User: The target is 3-hydroxyacyl-ACP dehydratase, from bacteria.

Target sequence: MNELRKAIDASATEVLPGTGTGARRYRFSPGFIGFSGHFPGNPILPAIVQIRAVLSLAEEEGGKTLRLAAVRSAKFLAPIRPDEDVSIRYRRRIDSERNLCDATLSVAGKTVAAFQLELAEGEAPR

Starting minibinder sequence: MSEAERRFRAAARLFRELVLDAPGSEYDVDWRGDRPTVTVNGVDLRDYFGDDLVEFARAAREALQ

Folding the sequences together gives this model.
Amino acid sequence: MNELRKAIDASATEVLPGTGTGARRYRFSPGFIGFSGHFPGNPILPAIVQIRAVLSLAEEEGGKTLRLAAVRSAKFLAPIRPDEDVSIRYRRRIDSERNLCDATLSVAGKTVAAFQLELAEGEAPR
Amino acid sequence: MSEAERRFRAAARLFRELVLDAPGSEYDVDWRGDRPTVTVNGVDLRDYFGDDLVEFARAAREALQ
């Protein structure tokens, strides 16, 4: 979904440097397309948006398109609402030849989501 | 509304129910192999929801790419 990916990128408010690790802050306005229909009168940032944002960060850091093979140990601890300042921290690592990305999302210093992505590089057609 | 957008909304609804009604549940989704696996707290949800869940998982992967 190219339009969603662009909207997520446009929601980033601060770029923090990193090599293999990093952080980035996001603020999703009430008009962010990911809230459309999710849910009327009760907007909540979809888990898929949170995962896509981390995947985009890993792709940006590595300079290449990545395929998502698995999501591991994902916990979504609290809803993220419009206009909240979301901090995403991530770390790329290799474990037994598996390409992994650990991520933690926080709002106001509290963890609201955490998950681990298993990644495959550059082989999938677009 | 496109098919991909419809599938994205269906997958998002599933996760919303779990965040609001059972926060802290642990999810695993594995797209390797012929049929994606989806587990929540170690329970394979394909045993309860069958092929409908498999199609939701495929749609979620398409939305993430």

Reply: All the structures and effects here are computed, with predicted complexes judged at their interface, and none is measured.

User: Would the Arg13Glu, Phe15Val mutant be preferred over the starting design for engaging the target?

Reply: No, the starting design is predicted to bind better and remains the incumbent. Phe15, in the binder's first helix, rests against target Ala47 and Ile48, whereas valine makes no lasting contact. Binder Phe8 also loses target Met1 and Leu4, while Glu13 only grazes target Phe39. Reduced hydrophobic packing may explain the decline.

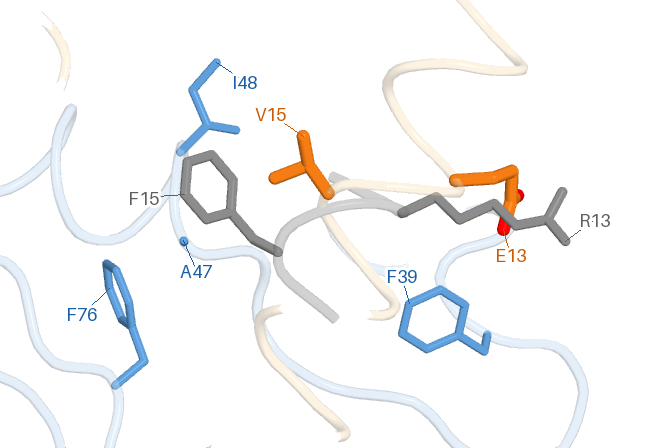
Phe15Val and Arg13Glu near target Phe39, Ala47, Ile48 and Phe76, with old side chains gray, new ones orange and target residues blue. The close-ups each come from a single predicted structure, whose polar contacts are dashed; the text follows the consensus of the predictions, so the two can differ.

User: Is the Ala12His, Val29Tyr, Ala63Tyr mutant worth synthesizing, going by predicted binding?

Reply: No, predicted binding is far worse, and no reliable complex emerges. Binder Ala12 lies close to target His38, Pro46 and Ile48, Ala63 brushes target Met1, and Val29 pairs its backbone with target Val71. Each small side chain becomes a ring, so crowding is plausible, though its source is unclear.

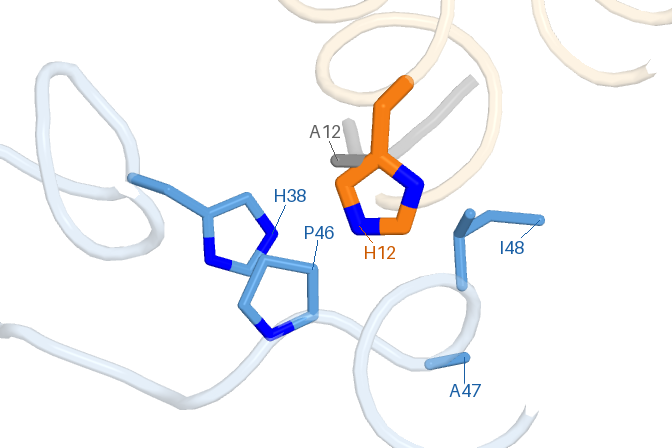
Ala12His beside target His38, Pro46, Ala47 and Ile48.

User: Is the Phe15Ser, Tyr27Phe, Leu64Met mutant predicted to bind less well than the incumbent?

Reply: No, comparable binding is expected, so the incumbent stays. Ser15 still touches target Ala47, and Phe27 keeps its backbone bond to target Ala74 while losing Ser73 and Phe76. In the binder's third helix, Met64 preserves leucine's hydrophobic contacts with target Ile48, Ile51 and Leu68. Evidently the ring at binder position 15 is dispensable in this combination.

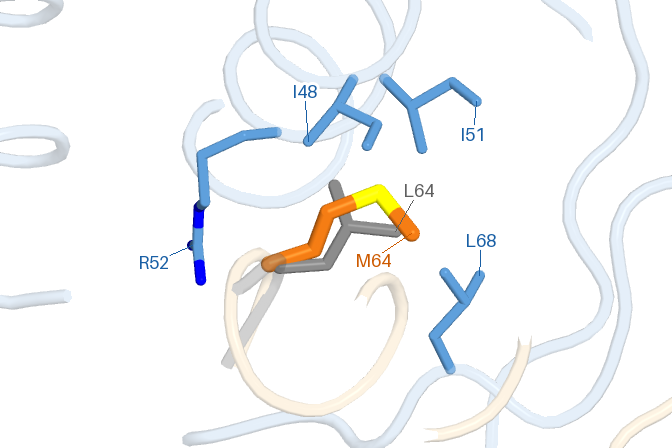
Leu64Met among target Ile48, Ile51, Arg52 and Leu68.

User: Would the binder be expected to bind better or worse after Ala4Asp, Arg13Gln and Asp30Ile?

Reply: Neither; predicted binding is similar, and nothing is carried forward. Binder positions 4 and 13 have little or no target contact either way. Asp30, on the binder's strand, forms a salt bridge with target Arg72. Isoleucine gives that up but still leans against the arginine, which may compensate.

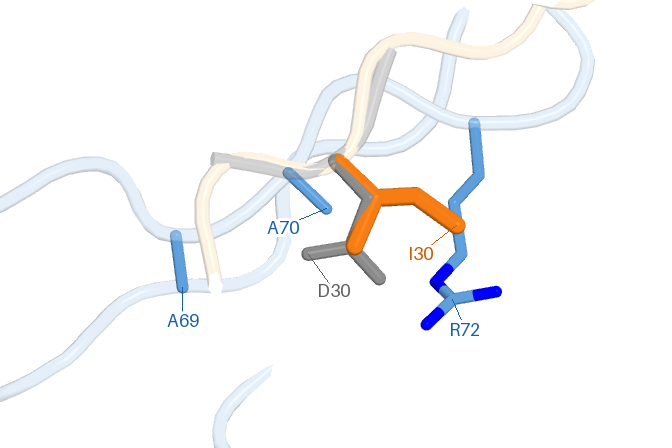
Asp30Ile beside target Ala69, Ala70 and Arg72.

User: Good or bad for binding: Arg9Leu, Val29Phe and Leu64Asn?

Reply: Very bad in the prediction, which finds no convincing binding arrangement. Leucine cannot reproduce binder Arg9's hydrogen bond to target Ser36, and phenylalanine adds bulk where the strands pair. Asparagine brings a polar group to the greasy patch Leu64 covers. Any of these could be responsible.

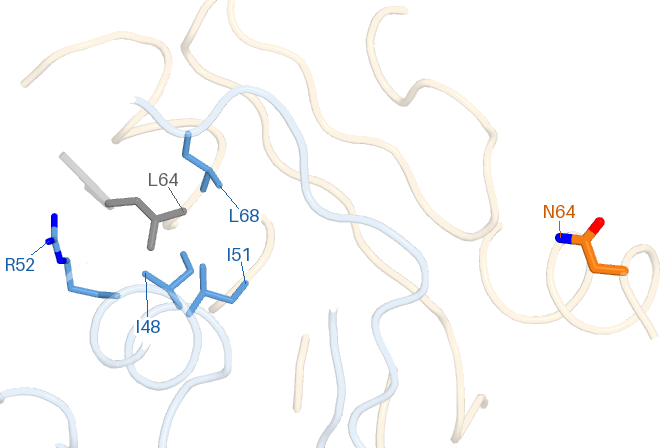
Leu64Asn overlaid on the incumbent's pose, among target Ile48, Ile51, Arg52 and Leu68.

User: Do Arg9Gly, Arg16Lys and Leu64Asp make this a better or a worse binder?

Reply: A far worse one, as modelled, again without a dependable complex. Glycine removes the side chain that bonds to target Ser36 and may loosen the helix, while lysine conservatively replaces an arginine lying against target Phe39. Asp64 would put charge against hydrophobic residues, which seems costly, although it is not tested alone.

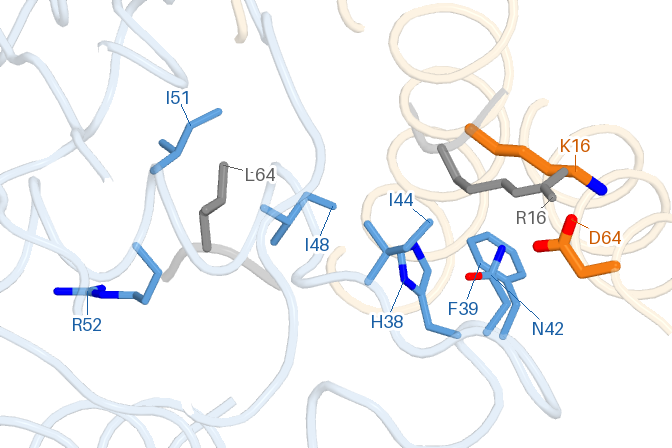
Leu64Asp and Arg16Lys overlaid on the incumbent's pose, near target His38, Phe39, Ile48 and Ile51.

User: Would the Glu62Leu, Leu64Met mutant be preferred over the incumbent?

Reply: No; neither is predicted to bind better, so the incumbent stays. Binder position 62 makes no lasting contact with either side chain. Met64 again covers target Ile48, Ile51 and Leu68 and keeps the backbone hydrogen bond to Arg52, suggesting that this site accepts more than one sizeable hydrophobic shape.

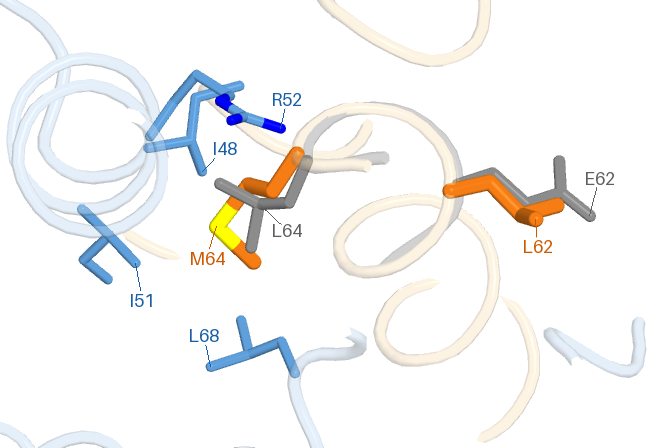
Leu64Met and Glu62Leu, with target Ile48, Ile51, Arg52 and Leu68.

User: Is the Asp30Glu, Gln65Leu mutant worth making?

Reply: No, it is expected to bind far worse, and its placement on the target is uncertain. Glutamate lengthens the acid facing target Arg72, and leucine replaces the binder's polar last residue, which brushes target Arg5, Arg52 and Arg67. These contacts do not readily explain so large a loss.

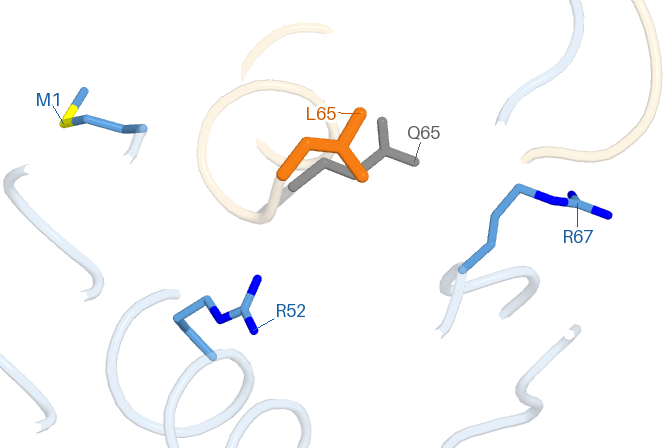
Gln65Leu near target Met1, Arg52 and Arg67.

User: Is the Ala12Val, Arg16Lys, Ala63Val mutant expected to bind less well than the incumbent?

Reply: No, far better binding is predicted, and this mutant becomes the incumbent. Val12 settles against target His38 and Pro46, which alanine only grazed. Lys16 keeps the contact with target Phe39, Val63 lightly meets target Leu4, Ile48 and Arg52, and binder Leu64 now reaches target Leu55. Modest hydrophobic growth probably fills spare room, though no single change can be credited.

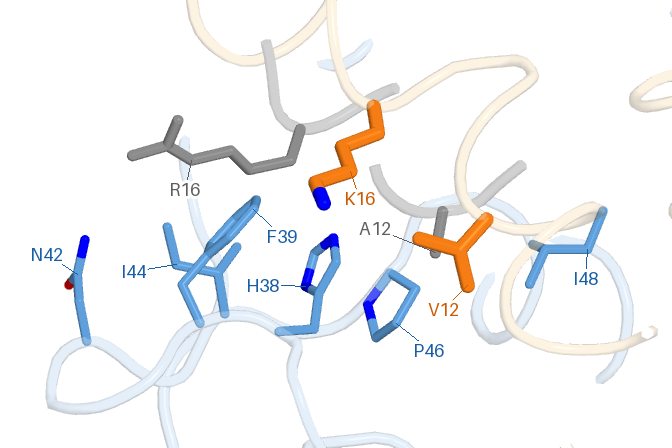
Ala12Val and Arg16Lys near target His38, Phe39, Ile44, Pro46 and Ile48.

User: Better or worse after Tyr27Ile, Val43Glu and Gln65Asn?

Reply: Worse, the prediction says, so none is kept. Ile27 retains the backbone bonds to target Ser73 and Ala74, while its packing shifts from Ala74 to Phe76. Asn65 adds contact with target Leu68, and binder position 43 stays off the interface. The contacts offer no clear cause.

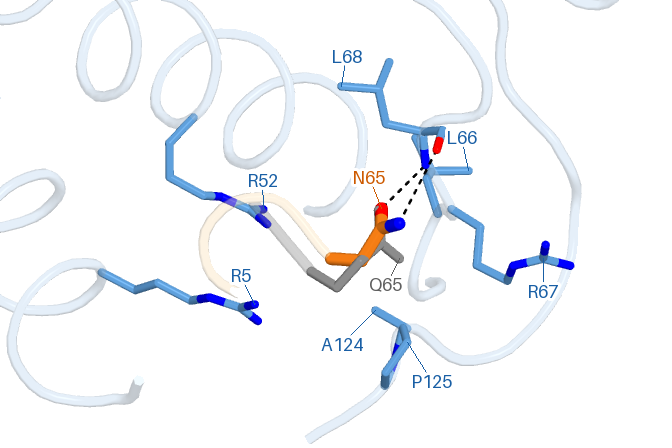
Gln65Asn near target Arg5, Arg52, Arg67 and Leu68.

User: Good or bad for binding: Leu20Gln and Arg32Thr?

Reply: Very bad, computationally, with no trustworthy complex. Binder Leu20 lies against target Phe39, and Arg32 forms a salt bridge with target Glu118. Glutamine is a more polar partner for that ring, and threonine is short and uncharged, so both loop contacts probably suffer.

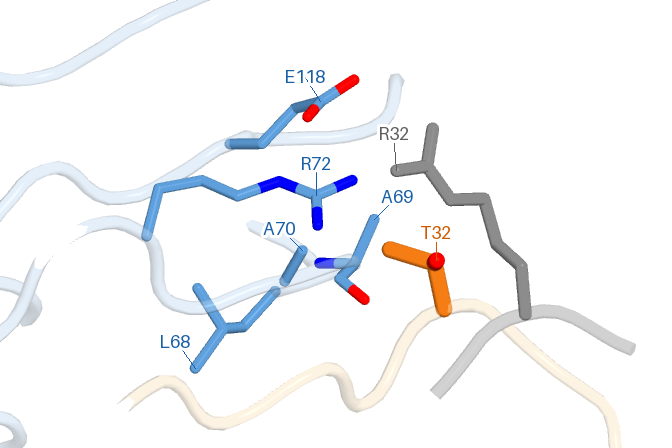
Arg32Thr overlaid on the incumbent's pose, near target Ala69, Arg72 and Glu118.

User: Do Phe15Leu, Arg61Met and Val63Leu give a better or a worse binder?

Reply: A far worse one is predicted. Leu15 loses phenylalanine's contacts with target Ala47, Ile51 and Phe76. Met61 removes a positive charge near target Arg67 and touches Leu68, while Leu63 meets target Ile48. Those look like gains, but binder Phe8 loses target Leu4, Gly34 and Ile48, suggesting that the first helix sits less snugly.

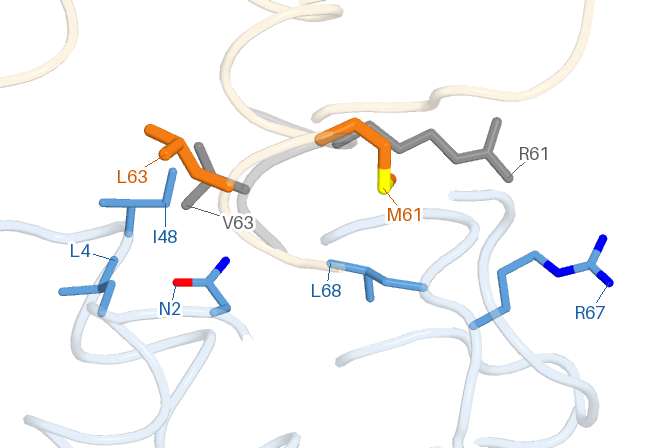
Val63Leu and Arg61Met near target Leu4, Ile48, Arg67 and Leu68.

User: Would the Asp28Glu, Val29Ile, Asp30Arg mutant be preferred over the incumbent?

Reply: No, the incumbent is predicted to bind better. Ile29 preserves the strand pairing, but Glu28 loses aspartate's hydrogen bond to the backbone of target Ser73. Arg30 puts like charge beside target Arg72 and takes over target Glu118 from binder Arg32. That seems a poor trade for the original charge pairing.

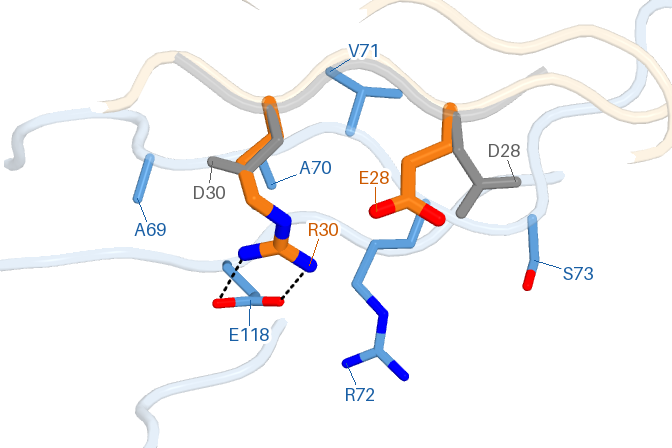
Asp30Arg and Asp28Glu near target Ala70, Arg72, Ser73 and Glu118.

User: Is the Phe8Ile, Asp30Met, Arg32Phe mutant worth synthesizing?

Reply: No, predicted binding is far worse, and the binder finds no reliable position. Phe8 nestles among target Leu4, Gly34, Ile48 and Val49, a space isoleucine may fill poorly. The other changes remove the charges that pair with target Arg72 and Glu118, so the loss may be cumulative.

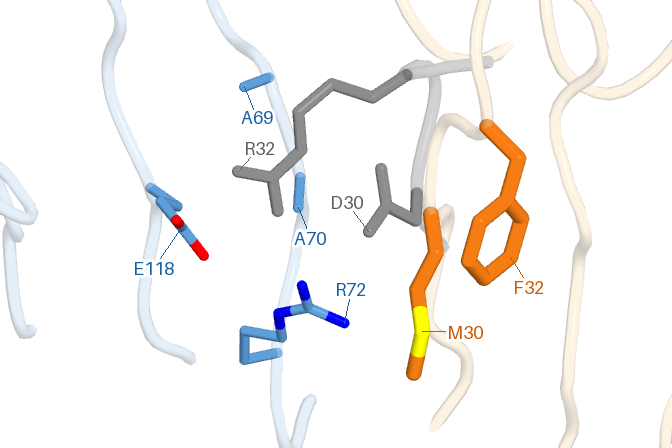
Arg32Phe and Asp30Met overlaid on the incumbent's pose, near target Ala69, Ala70, Arg72 and Glu118.

User: Is the Tyr27Ile, Val54Asp mutant predicted to bind less well than the incumbent?

Reply: No, better binding is expected, making this the new incumbent. Ile27 keeps its packing and backbone bond with target Ala74, though not the bond to Ser73. Binder Val19 gains target Ala78 and Pro79, and Phe15 regains target Ile48. Asp54 makes no lasting contact, so any effect is probably indirect. Tyr27Ile also appeared in a losing mutant, so its companions seem to matter.

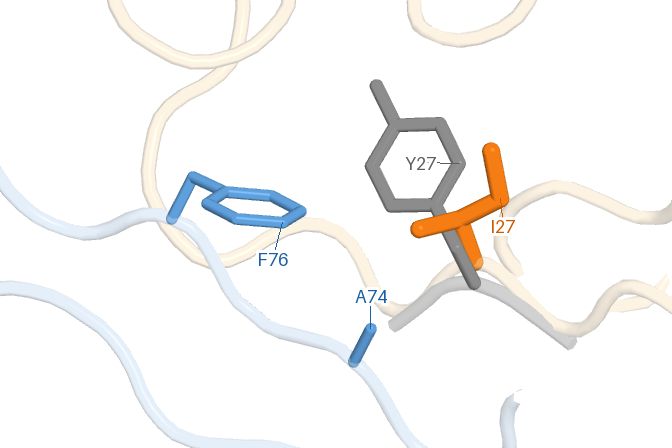
Tyr27Ile beside target Ala74 and Phe76.

User: Better or worse after Val19Met, Phe49Leu and Gln65Asn?

Reply: Worse, as modelled. Met19 leaves valine's site at target Phe76, Ala78 and Pro79 for Pro46 and Ala47, and binder Leu20 loses target Ile44. Asn65 swaps a hydrogen bond with target Arg52 for one with Leu68, while binder position 49 stays off the interface. The longer methionine may unsettle its loop.

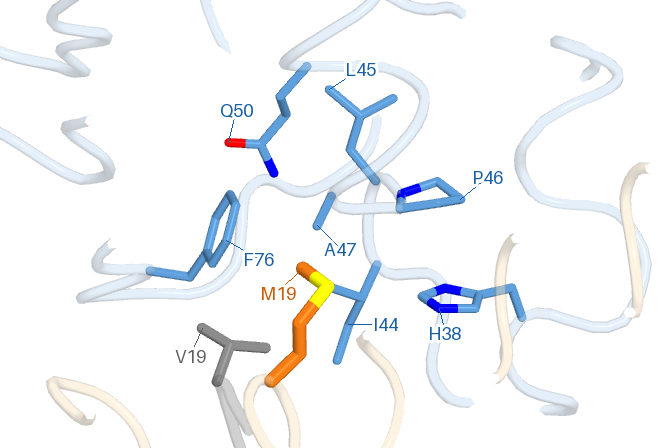
Val19Met near target Ile44, Pro46, Ala47 and Phe76.

User: Good or bad for binding: Glu17Thr and Asp30Leu?

Reply: Very bad, by prediction. Thr17 still touches target Phe39, but Leu30 loses the salt bridge and only skims target Arg72. Binder Asp28 also stops resting against that arginine, and Leu20 loses target Phe39. Unlike the earlier isoleucine, leucine may offer too little packing to offset the missing charge.

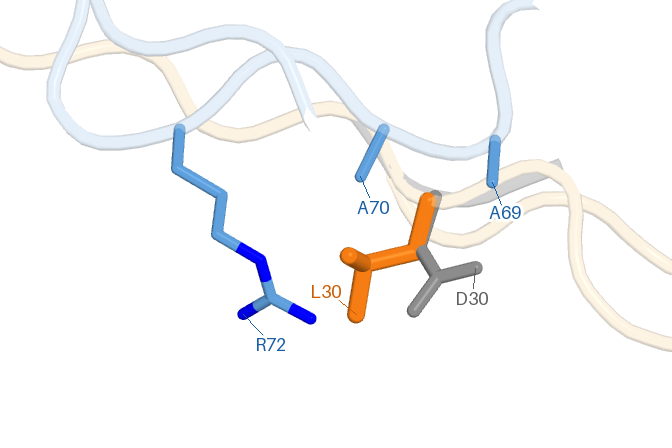
Asp30Leu beside target Ala69, Ala70 and Arg72.

User: Do Glu26Asn and Val63Met make a better or a worse binder?

Reply: A far worse one is expected, so the incumbent stays. Asn26 remains against target Ser73 and Lys75 but loses glutamate's hydrogen bond to Ser73. Met63 adds target Leu4 to its Ile48 contact, yet binder Phe8 loses target Val49, and Val19 loses target Ala78 and Pro79. The extra bulk may shift the binder, though the lost bond could matter too.

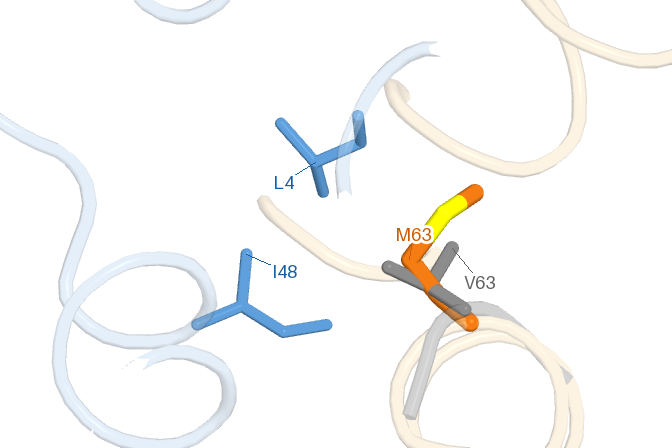
Val63Met beside target Leu4 and Ile48.

User: Which design is best overall?

Reply: The one carrying Ala12Val, Arg16Lys, Tyr27Ile, Val54Asp and Ala63Val. It is predicted to bind far better than the starting design, with a confidently modelled interface.

Its sequence: MSEAERRFRAAVRLFKELVLDAPGSEIDVDWRGDRPTVTVNGVDLRDYFGDDLDEFARAAREVLQ

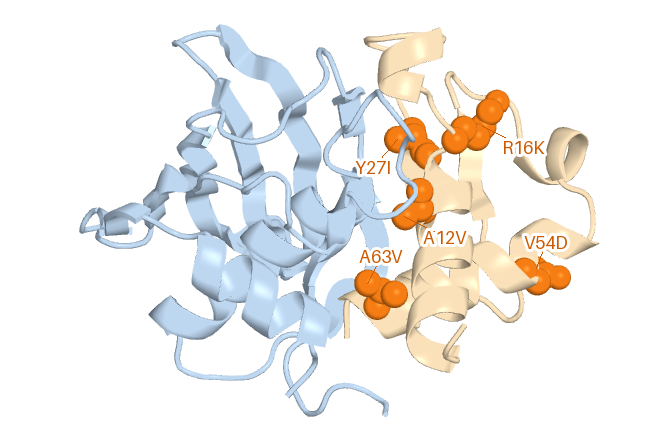
The final complex, with the target pale blue, the binder pale orange and side chains that differ from the start as orange spheres.

User: What does this target want from a binder?

Reply: The predictions favor a paired strand beside well-fitted hydrophobic packing, although the grouped changes make individual preferences tentative. Binder Ile27, Val29 and Trp31 bond through their backbones to target Ala74, Val71 and Ala69. Around them, the favored polar side chains are Glu26 and Asp28 for target Ser73, Asp30 for Arg72, and Arg32 for Glu118.

On the hydrophobic patch around target Ile48, the predictions favor phenylalanine at binder positions 8 and 15 and a large nonpolar residue at 64, where leucine and methionine both fit. Compact valines suit positions 12, 19 and 63, and Leu20 covers target Phe39.

They argue against rings at binder position 29, anything larger than valine at 63, polar residues at 64, positive charge at 30, and giving up Arg9, Arg32 or Gln65. A new contact counts for little in these predictions if established ones are lost along with it.